The target is an addiction module antidote protein of the HigA family, from a Nitrospirota bacterium.

Target sequence: MVTIGHLLEHPGVILKEEFMEPLGISQSRLAREIGVSFVRINEIVRRKRGFTPDTAIRVAKYFGNTPQFWLHWQSNYDLQKTLSAHKKEYRRIPSLDHAVGQ

Starting minibinder sequence: MEELMKRLEELAKKYEDLKKKVKKSKEKEDKPISFELIESILETMEDDIKTVKKLLKEIAEDDDDKKKKVKIIKFYLNIIEKPRKDILDYLN

A model of the two together, with the target as the first chain:
């Protein structure tokens, strides 16, 4: 059963499973070659840290894709997580055109 | 190359079909916030498809880094498919 909160995996899971593992690239090798700490890569793949623009640029340069791929995935994941946590609260927010007593 | 072009064509058609289903589902509901996420994911899929088309064109015009570009294309085609299926399941 698919819910709105499970449409996307964390972008770190995508980095590990769809980019690093198929190419045999370890976390240590990636961190060294893109010039970031091992801790940063480890926390990203363990879903504890998100992609910043800096990380997205470095990772995209290394794999040959785009920073936008990583940043859009991160943004969509954050939206998913936030919506699943507060759905009822957000539904109560009126739109400007329909707000009563505004 | 020819195999990857066929995969891209099939995925692009499935993406257009998904877009139509999302539009129909949105018209049946008061615009809930959940469709903001789904539409944002659709925009990402469209951008990814454009990236694959660009890479395929680059390979056809110039063989520089062909092996690397083929790997990237395969990654993109694989990772678009899961969110597409999950959105369809959510809408059903």
């Amino acid at each position: 059963m698919v819910t709105i909160g499970h449409l996307l995996e964390h972008p770190g899971v995508i980095l590990k499973e769809e980019f690093m593992e198929p190419l045999g690239i370890s976390q240590s090798r990636l961190a060294r070659e893109i010039g970031v700490s091992f801790v940063r890569i480890n926390e990203i793949v363990r879903r504890k840290r998100g992609f910043t623009p800096d990380t997205a640029i470095r990772v995209a340069k290394y794999f040959g894709n785009t920073p936008q791929f990583w940043l859009h995935w991160q943004s969509n994941y954050d939206l998913q997580k936030t919506l699943s946590a507060h759905k009822k609260e957000y539904r109560r927010i009126p739109s400007l055109d329909h707000a009563v007593g505004q | 190359m020819e195999e990857l072009m066929k995969r891209l064509e099939e995925l692009a058609k499935k993406y257009e079909d998904l877009k139509k289903k999302v539009k129909k589902s949105k018209e049946k509901e008061d615009k809930p916030i959940s469709f903001e996420l789904i539409e944002s994911i659709l925009e990402t899929m469209e951008d990814d498809i454009k990236t694959v088309k660009k890479l395929l064109k680059e390979i056809a015009e110039d063989d520089d880094d062909k092996k690397k570009k083929v790997k990237i294309i395969k990654f993109y085609l694989n990772i678009i498919e899961k969110p597409r299926k999950d959105i369809l399941d959510y809408l059903n």

All structures and binding changes described here are computational predictions rather than experimental observations.

The first mutant carries I72V in helix 3 of the binder, where the isoleucine rests against target G64. It is predicted to bind about as well as its parent, the starting design, which is retained. Valine still meets G64 and also touches target N65, so the extra methyl group of isoleucine appears dispensable.

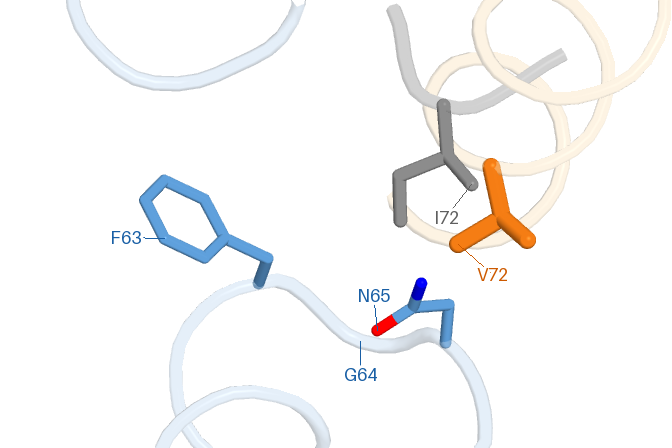
Binder substitution I72V near target F63, G64 and N65, with the old side chain in gray, the new one in orange and target residues in blue. Only one of the repeated predictions is pictured each time, with dashes for its possible hydrogen bonds; the text follows the consensus of the predictions, so the two can differ.

K68E reverses the charge of a helix 3 lysine that grazes target Y62, F63 and G64. Its predicted effect is to reduce binding, and the parent is kept. The glutamate makes no lasting contact with the target, although binder I79 gains one with target W73. Lysine may suit this site because it can reach backbone carbonyls at the end of a target helix, which a carboxylate would repel.

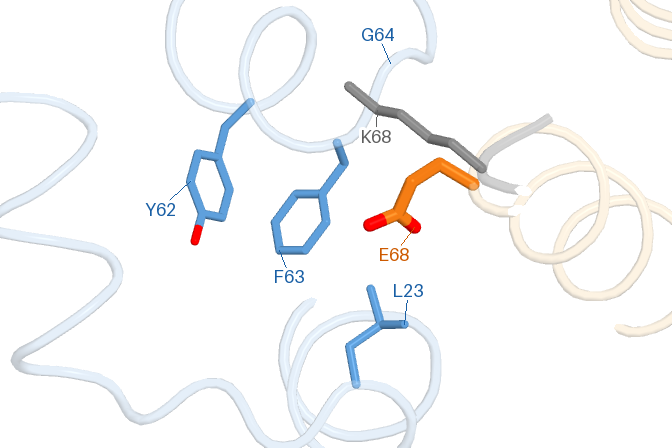
Binder K68E with target L23, Y62, F63 and G64.

I38D replaces a helix 2 isoleucine that lies against target I4. The modeled complex suggests that it greatly loosens binding, and it is discarded. The mutant cannot be placed on the target with confidence, so its contacts are unknown. A charge beside I4 would probably lose both nonpolar packing and favorable hydration.

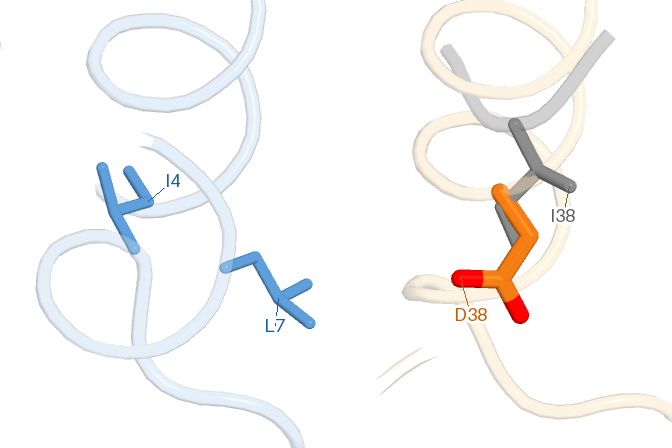
Binder I38D with target I4 and L7.

D48F puts an aromatic ring in place of a helix 2 aspartate that contacts target F69. This variant is predicted to leave the binder far less able to bind, and the parent stands. No reliable binding arrangement emerges. Pairing two phenylalanines might seem attractive, but there may be too little room for the larger side chain.

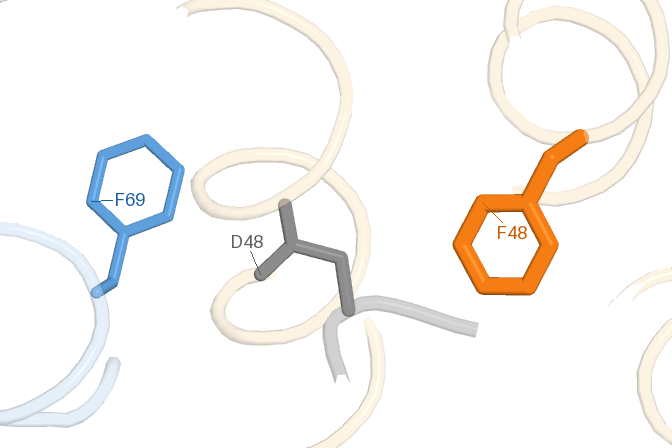
Binder D48F near target F69, with the mutant laid onto the pose of its parent.

S34E lengthens and charges a helix 2 serine that touches target I4. The prediction is a better binder than the parent, and this mutant becomes the new parent. The glutamate keeps the I4 contact and forms salt bridges with target K87 and R91, the likely source of the gain. Elsewhere, the backbone of binder D30 hydrogen-bonds to target R91 and binder I79 reaches target W73, while binder L37 loses target N76.

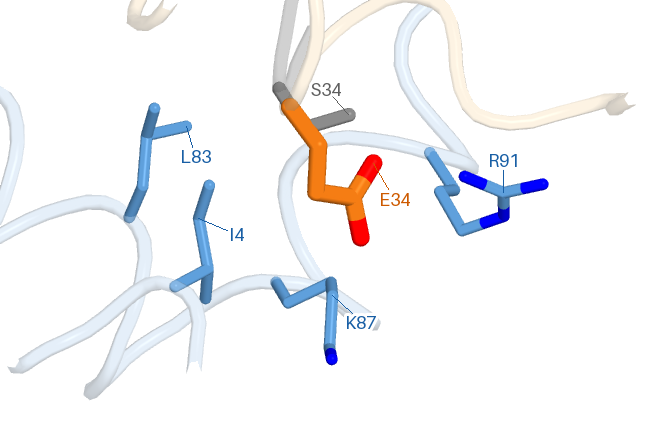
Binder S34E with target I4, L83, K87 and R91.

P83L replaces a proline in binder helix 3 that contacts target L8 and W73. The binder bearing it is predicted to hold the target better than the parent does, and it is carried forward. The leucine sits against W73, without the L8 contact in this model. Several other contacts shift: binder K68 gains a hydrogen bond to the backbone of target Y62 and binder L37 regains target N76, while binder I72 leaves target G64. Leucine offers a nonpolar surface and restores the backbone NH that proline lacks, so a more regular helix may account for the improvement.

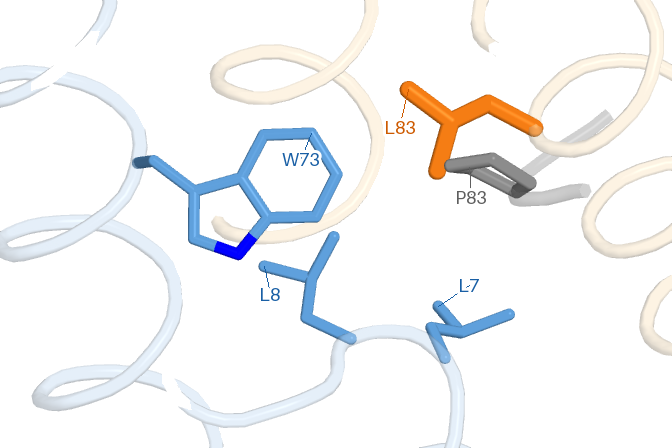
Binder P83L with target L7, L8 and W73.

The next mutant combines T44L, K68N and L83Y. In the parent, binder T44 touches target H72 and hydrogen-bonds to N76, binder K68 engages target Y62 and F63, and binder L83 lies against target W73. The predicted effect is a large reduction in binding, and none of these substitutions is kept. Binder L44 contacts target H72 and W73, and binder Y83 contacts target L8 and W73, but binder N68 falls out of contact. Target N76 loses its hydrogen bonds from binder positions 40 and 44, along with its contact with binder I41. These polar losses plausibly outweigh the added packing, though no single substitution can be blamed.

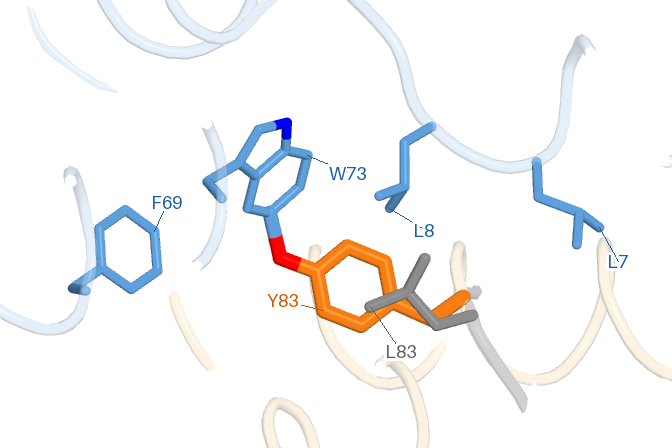
Binder L83Y, from the triple mutant, with target L7, L8, F69 and W73.

S40D alters the helix 2 serine that hydrogen-bonds to target N76. Modeling suggests that it loosens binding, so the parent is unchanged. The aspartate only brushes target N76 and L79, and the hydrogen bond is gone. A small, neutral hydroxyl seems to fit here better than a carboxylate.

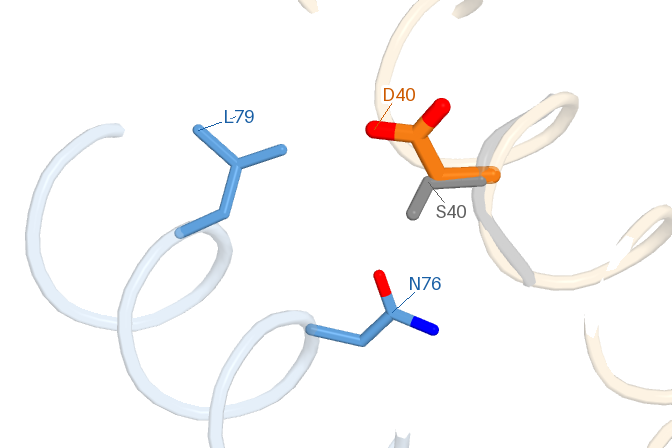
Binder S40D with target N76 and L79.

D89E extends an aspartate near the end of binder helix 3, where it touches target V2. The variant is expected to leave the binder about as able to bind as before, and it is not adopted. Glutamate keeps the same contact and charge, and this peripheral site apparently accommodates either length.

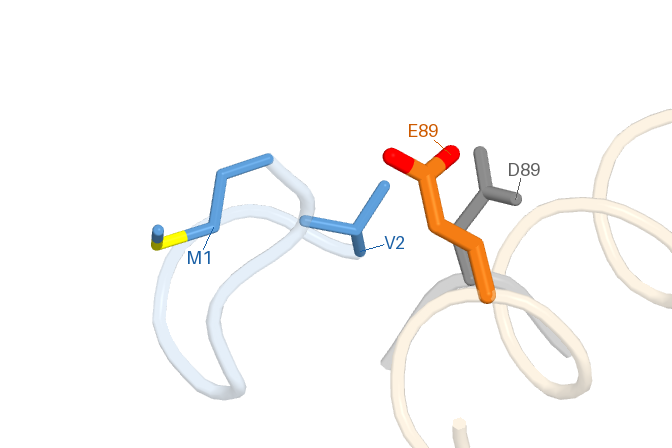
Binder D89E with target M1 and V2.

D86N removes the charge from a helix 3 aspartate that also contacts target V2. By prediction, this is likely a better binder than the parent, and it takes over that role. The asparagine retains V2, adds contact with target L7 and hydrogen-bonds to the L7 backbone. Its amide can donate a hydrogen bond, which a charged aspartate cannot, and is probably easier to bury beside nonpolar residues. Binder L37 also reaches target L7, and binder F75 trades target I14 and F69 for P22.

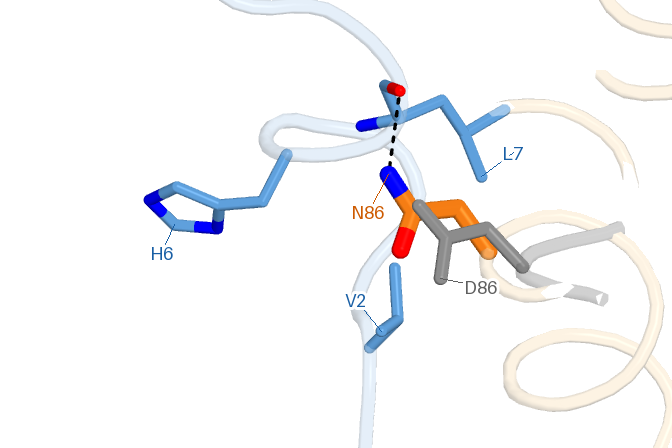
Binder D86N with target V2, H6 and L7.

D64E lies in a binder loop, at a position with no persistent target contact. The binder bearing it is predicted to hold the target less well than the parent, which is retained. The glutamate also stays clear of the target. Binder Y76 loses a hydrogen bond to target N65 and binder L37 loses target N76, while binder Y90 gains target L7. Any effect seems indirect, and the contacts do not reveal its cause.

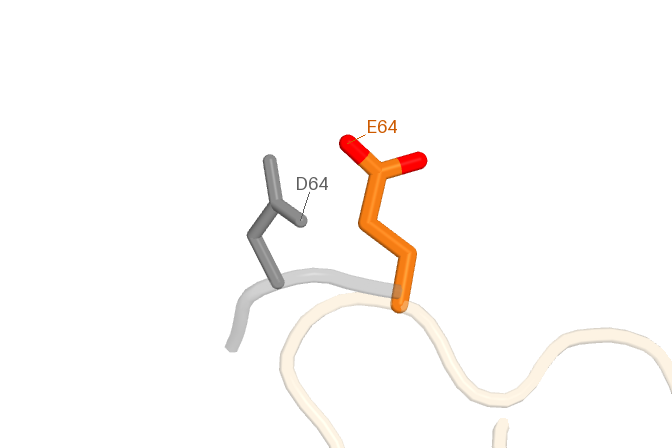
Binder D64E, with no target residue close enough to be drawn.

L37M changes a helix 2 leucine nestled among target I4, L7, N76, L79 and Q80. Its computed effect is to reduce binding sharply, and it is dropped. Methionine keeps most of these neighbors but exchanges L7 for target L8, while binder L83 loses the contact with L8 that it has in the current parent. Such modest shifts hardly explain so large a penalty, although the flexible, unbranched chain may fill the site less snugly.

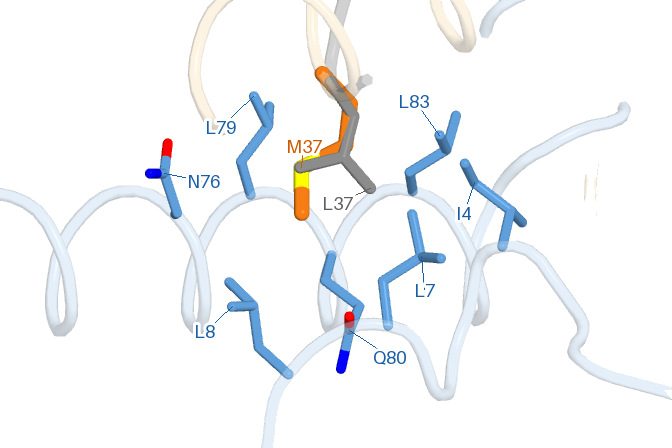
Binder L37M with target I4, L7, L8, N76, L79, Q80 and L83.

N86Y replaces the binder asparagine that touches target V2 and L7 and bonds to the L7 backbone. The modeled complex suggests much looser binding, and the parent stays. Tyrosine lies against target L7 and L8 but gives up both V2 and the hydrogen bond. Binder L37, F75 and L83 also lose contacts, so the ring probably disturbs the fit beyond its own site.

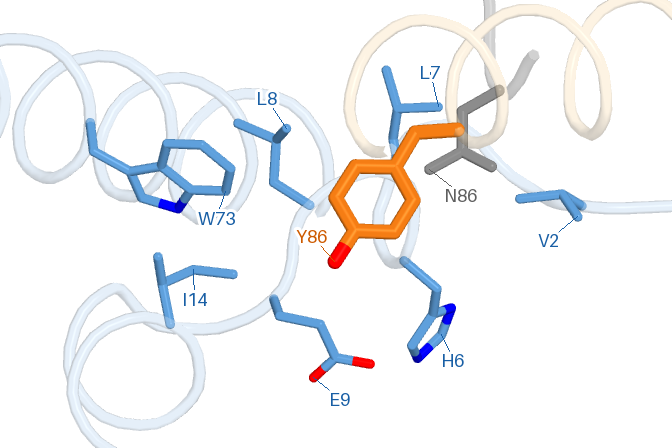
Binder N86Y with target V2, H6, L7, L8, E9, I14 and W73.

L37F returns to the binder leucine surrounded by target I4, L7, N76, L79 and Q80. This variant is predicted to leave the binder less able to bind, and it is set aside. Phenylalanine keeps all of these contacts and adds target L83, but binder I41 loses target N76 and binder L83 loses target L8. Taken with L37M, this suggests that the site favors the shape of leucine over hydrophobicity alone.

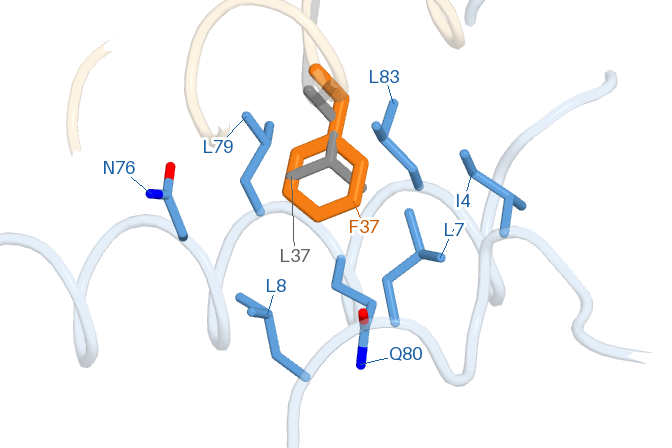
Binder L37F with target I4, L7, L8, N76, L79, Q80 and L83.

Another mutant combines I33L, T44S and I72V. In the parent, binder I33 in helix 2 contacts target L83 and Y90, binder T44 hydrogen-bonds to target N76, and binder I72 touches target F19. The prediction is a better binder, and all three substitutions pass into the new parent. Binder L33 and S44 preserve their predecessors' interactions, binder V72 meets target G64 and N65 instead of F19, and binder L37 loses target L7. I72V alone was roughly neutral in the starting design, but the source of the gain cannot be isolated, and the contacts offer no clear explanation.

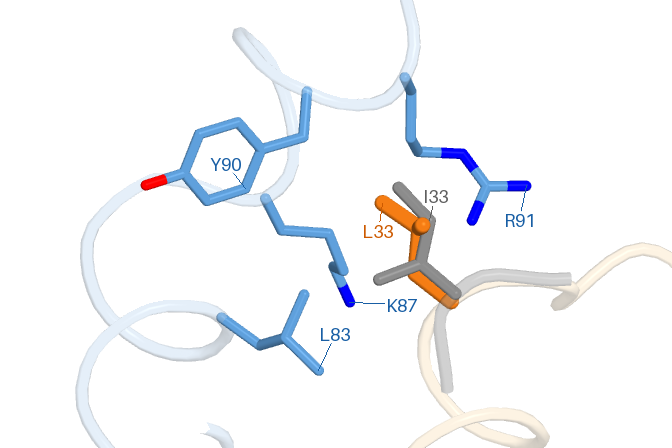
Binder I33L, from the triple mutant, with target L83, K87, Y90 and R91.

E34F replaces the binder glutamate that touches target I4 and forms a salt bridge with target K87. The binder bearing it is predicted to hold the target more weakly than the parent, which is kept. The ring contacts both residues but cannot pair with the lysine's charge, and binder L33 loses target Y90. Since glutamate also outperforms serine, negative charge is probably what this position rewards.

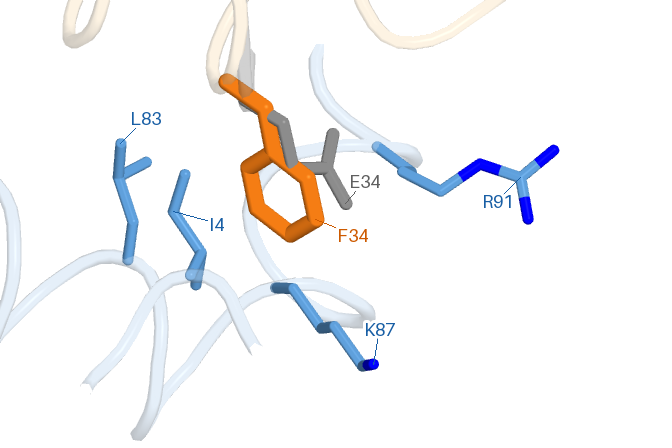
Binder E34F with target I4, L83, K87 and R91.

L33I and S44T, both reversions, are next combined with N86Y. In the parent, binder L33 contacts target L83 and Y90, binder S44 bonds to target N76, and binder N86 engages target V2 and L7. The predicted effect is a steep reduction in binding, and the parent is retained. Binder I33 adds target R91 and binder T44 keeps its hydrogen bond, whereas binder Y86 touches target L7, L8 and W73 without the backbone bond. Binder D48 loses target F69, and binder K68 loses target Y62 and F63. N86Y is probably the main cause, given its large penalty alone, though the reversions may contribute.

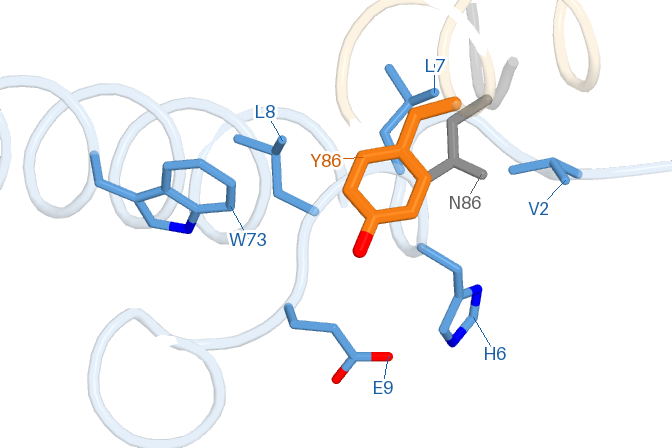
Binder N86Y, from the triple mutant, with target V2, H6, L7, L8, E9 and W73.

L33Y, L37I and Y90F are introduced together. In the parent, binder L33 contacts target L83 and Y90, binder L37 contacts target I4, N76, L79 and Q80, and binder Y90 in helix 3 covers target T3, I4 and L7. Modeling suggests that the combination greatly loosens binding, and it is discarded. Binder Y33 adds target R91 and a hydrogen bond to the backbone of target Y90. However, binder I37 exchanges target N76 and Q80 for L83, binder F90 exchanges target L7 for V2, and binder N86 loses V2. A penalty from L37I would agree with the other results at that position, but the individual effects are unresolved.

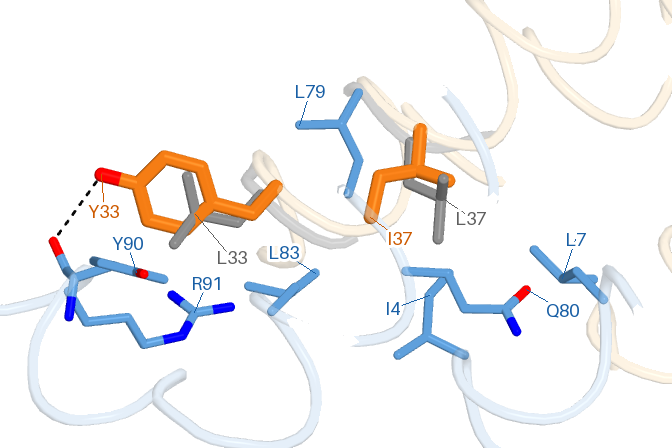
Binder L37I and L33Y with target I4, L7, L79, Q80, L83, Y90 and R91.

The best design overall carries I33L, S34E, T44S, I72V, P83L and D86N. It is predicted to bind far better than the starting design, and its interface is modeled with confidence.

Final sequence: MEELMKRLEELAKKYEDLKKKVKKSKEKEDKPLEFELIESILESMEDDIKTVKKLLKEIAEDDDDKKKKVKVIKFYLNIIEKLRKNILDYLN

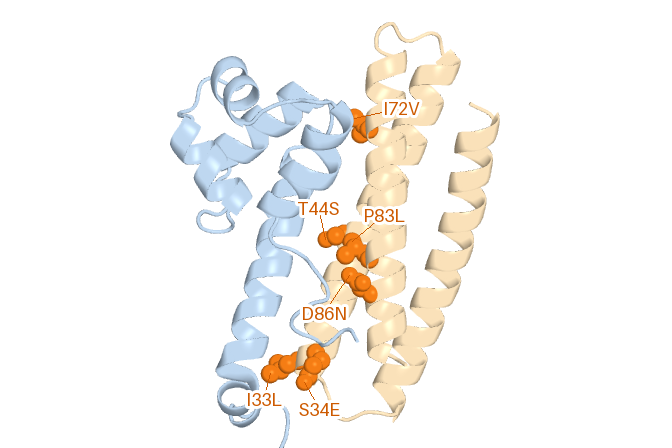
The final complex, with the target in pale blue, the binder in pale orange and side chains that differ from the start as orange spheres.

The predictions favor a binder that covers the target's nonpolar surface with closely fitted side chains from two helices. In helix 2, binder L37, I38 and I41 cover target I4, L7, L8 and L79, while binder L33 meets target L83 and Y90. Leucine is preferred over methionine and phenylalanine at binder position 37. In helix 3, leucine is favored over proline at position 83, beside target L8 and W73. Binder F75, Y76, I79 and Y90 extend the packing across target F19, L23, F69 and the N-terminal segment, although none of them is tested alone.

The favored polar groups are equally specific: glutamate at binder position 34 for target K87, small hydroxyl side chains at 40 and 44 for target N76, lysine at 68 for the backbone of target Y62, and asparagine at 86 for the backbone of target L7. Binder positions 72 and 89 tolerate conservative changes. The predictions argue against acidic residues at binder positions 38, 40 and 68, against aromatic rings at 34, 37, 48 and 86, and against giving up a hydrogen bond or salt bridge for added bulk.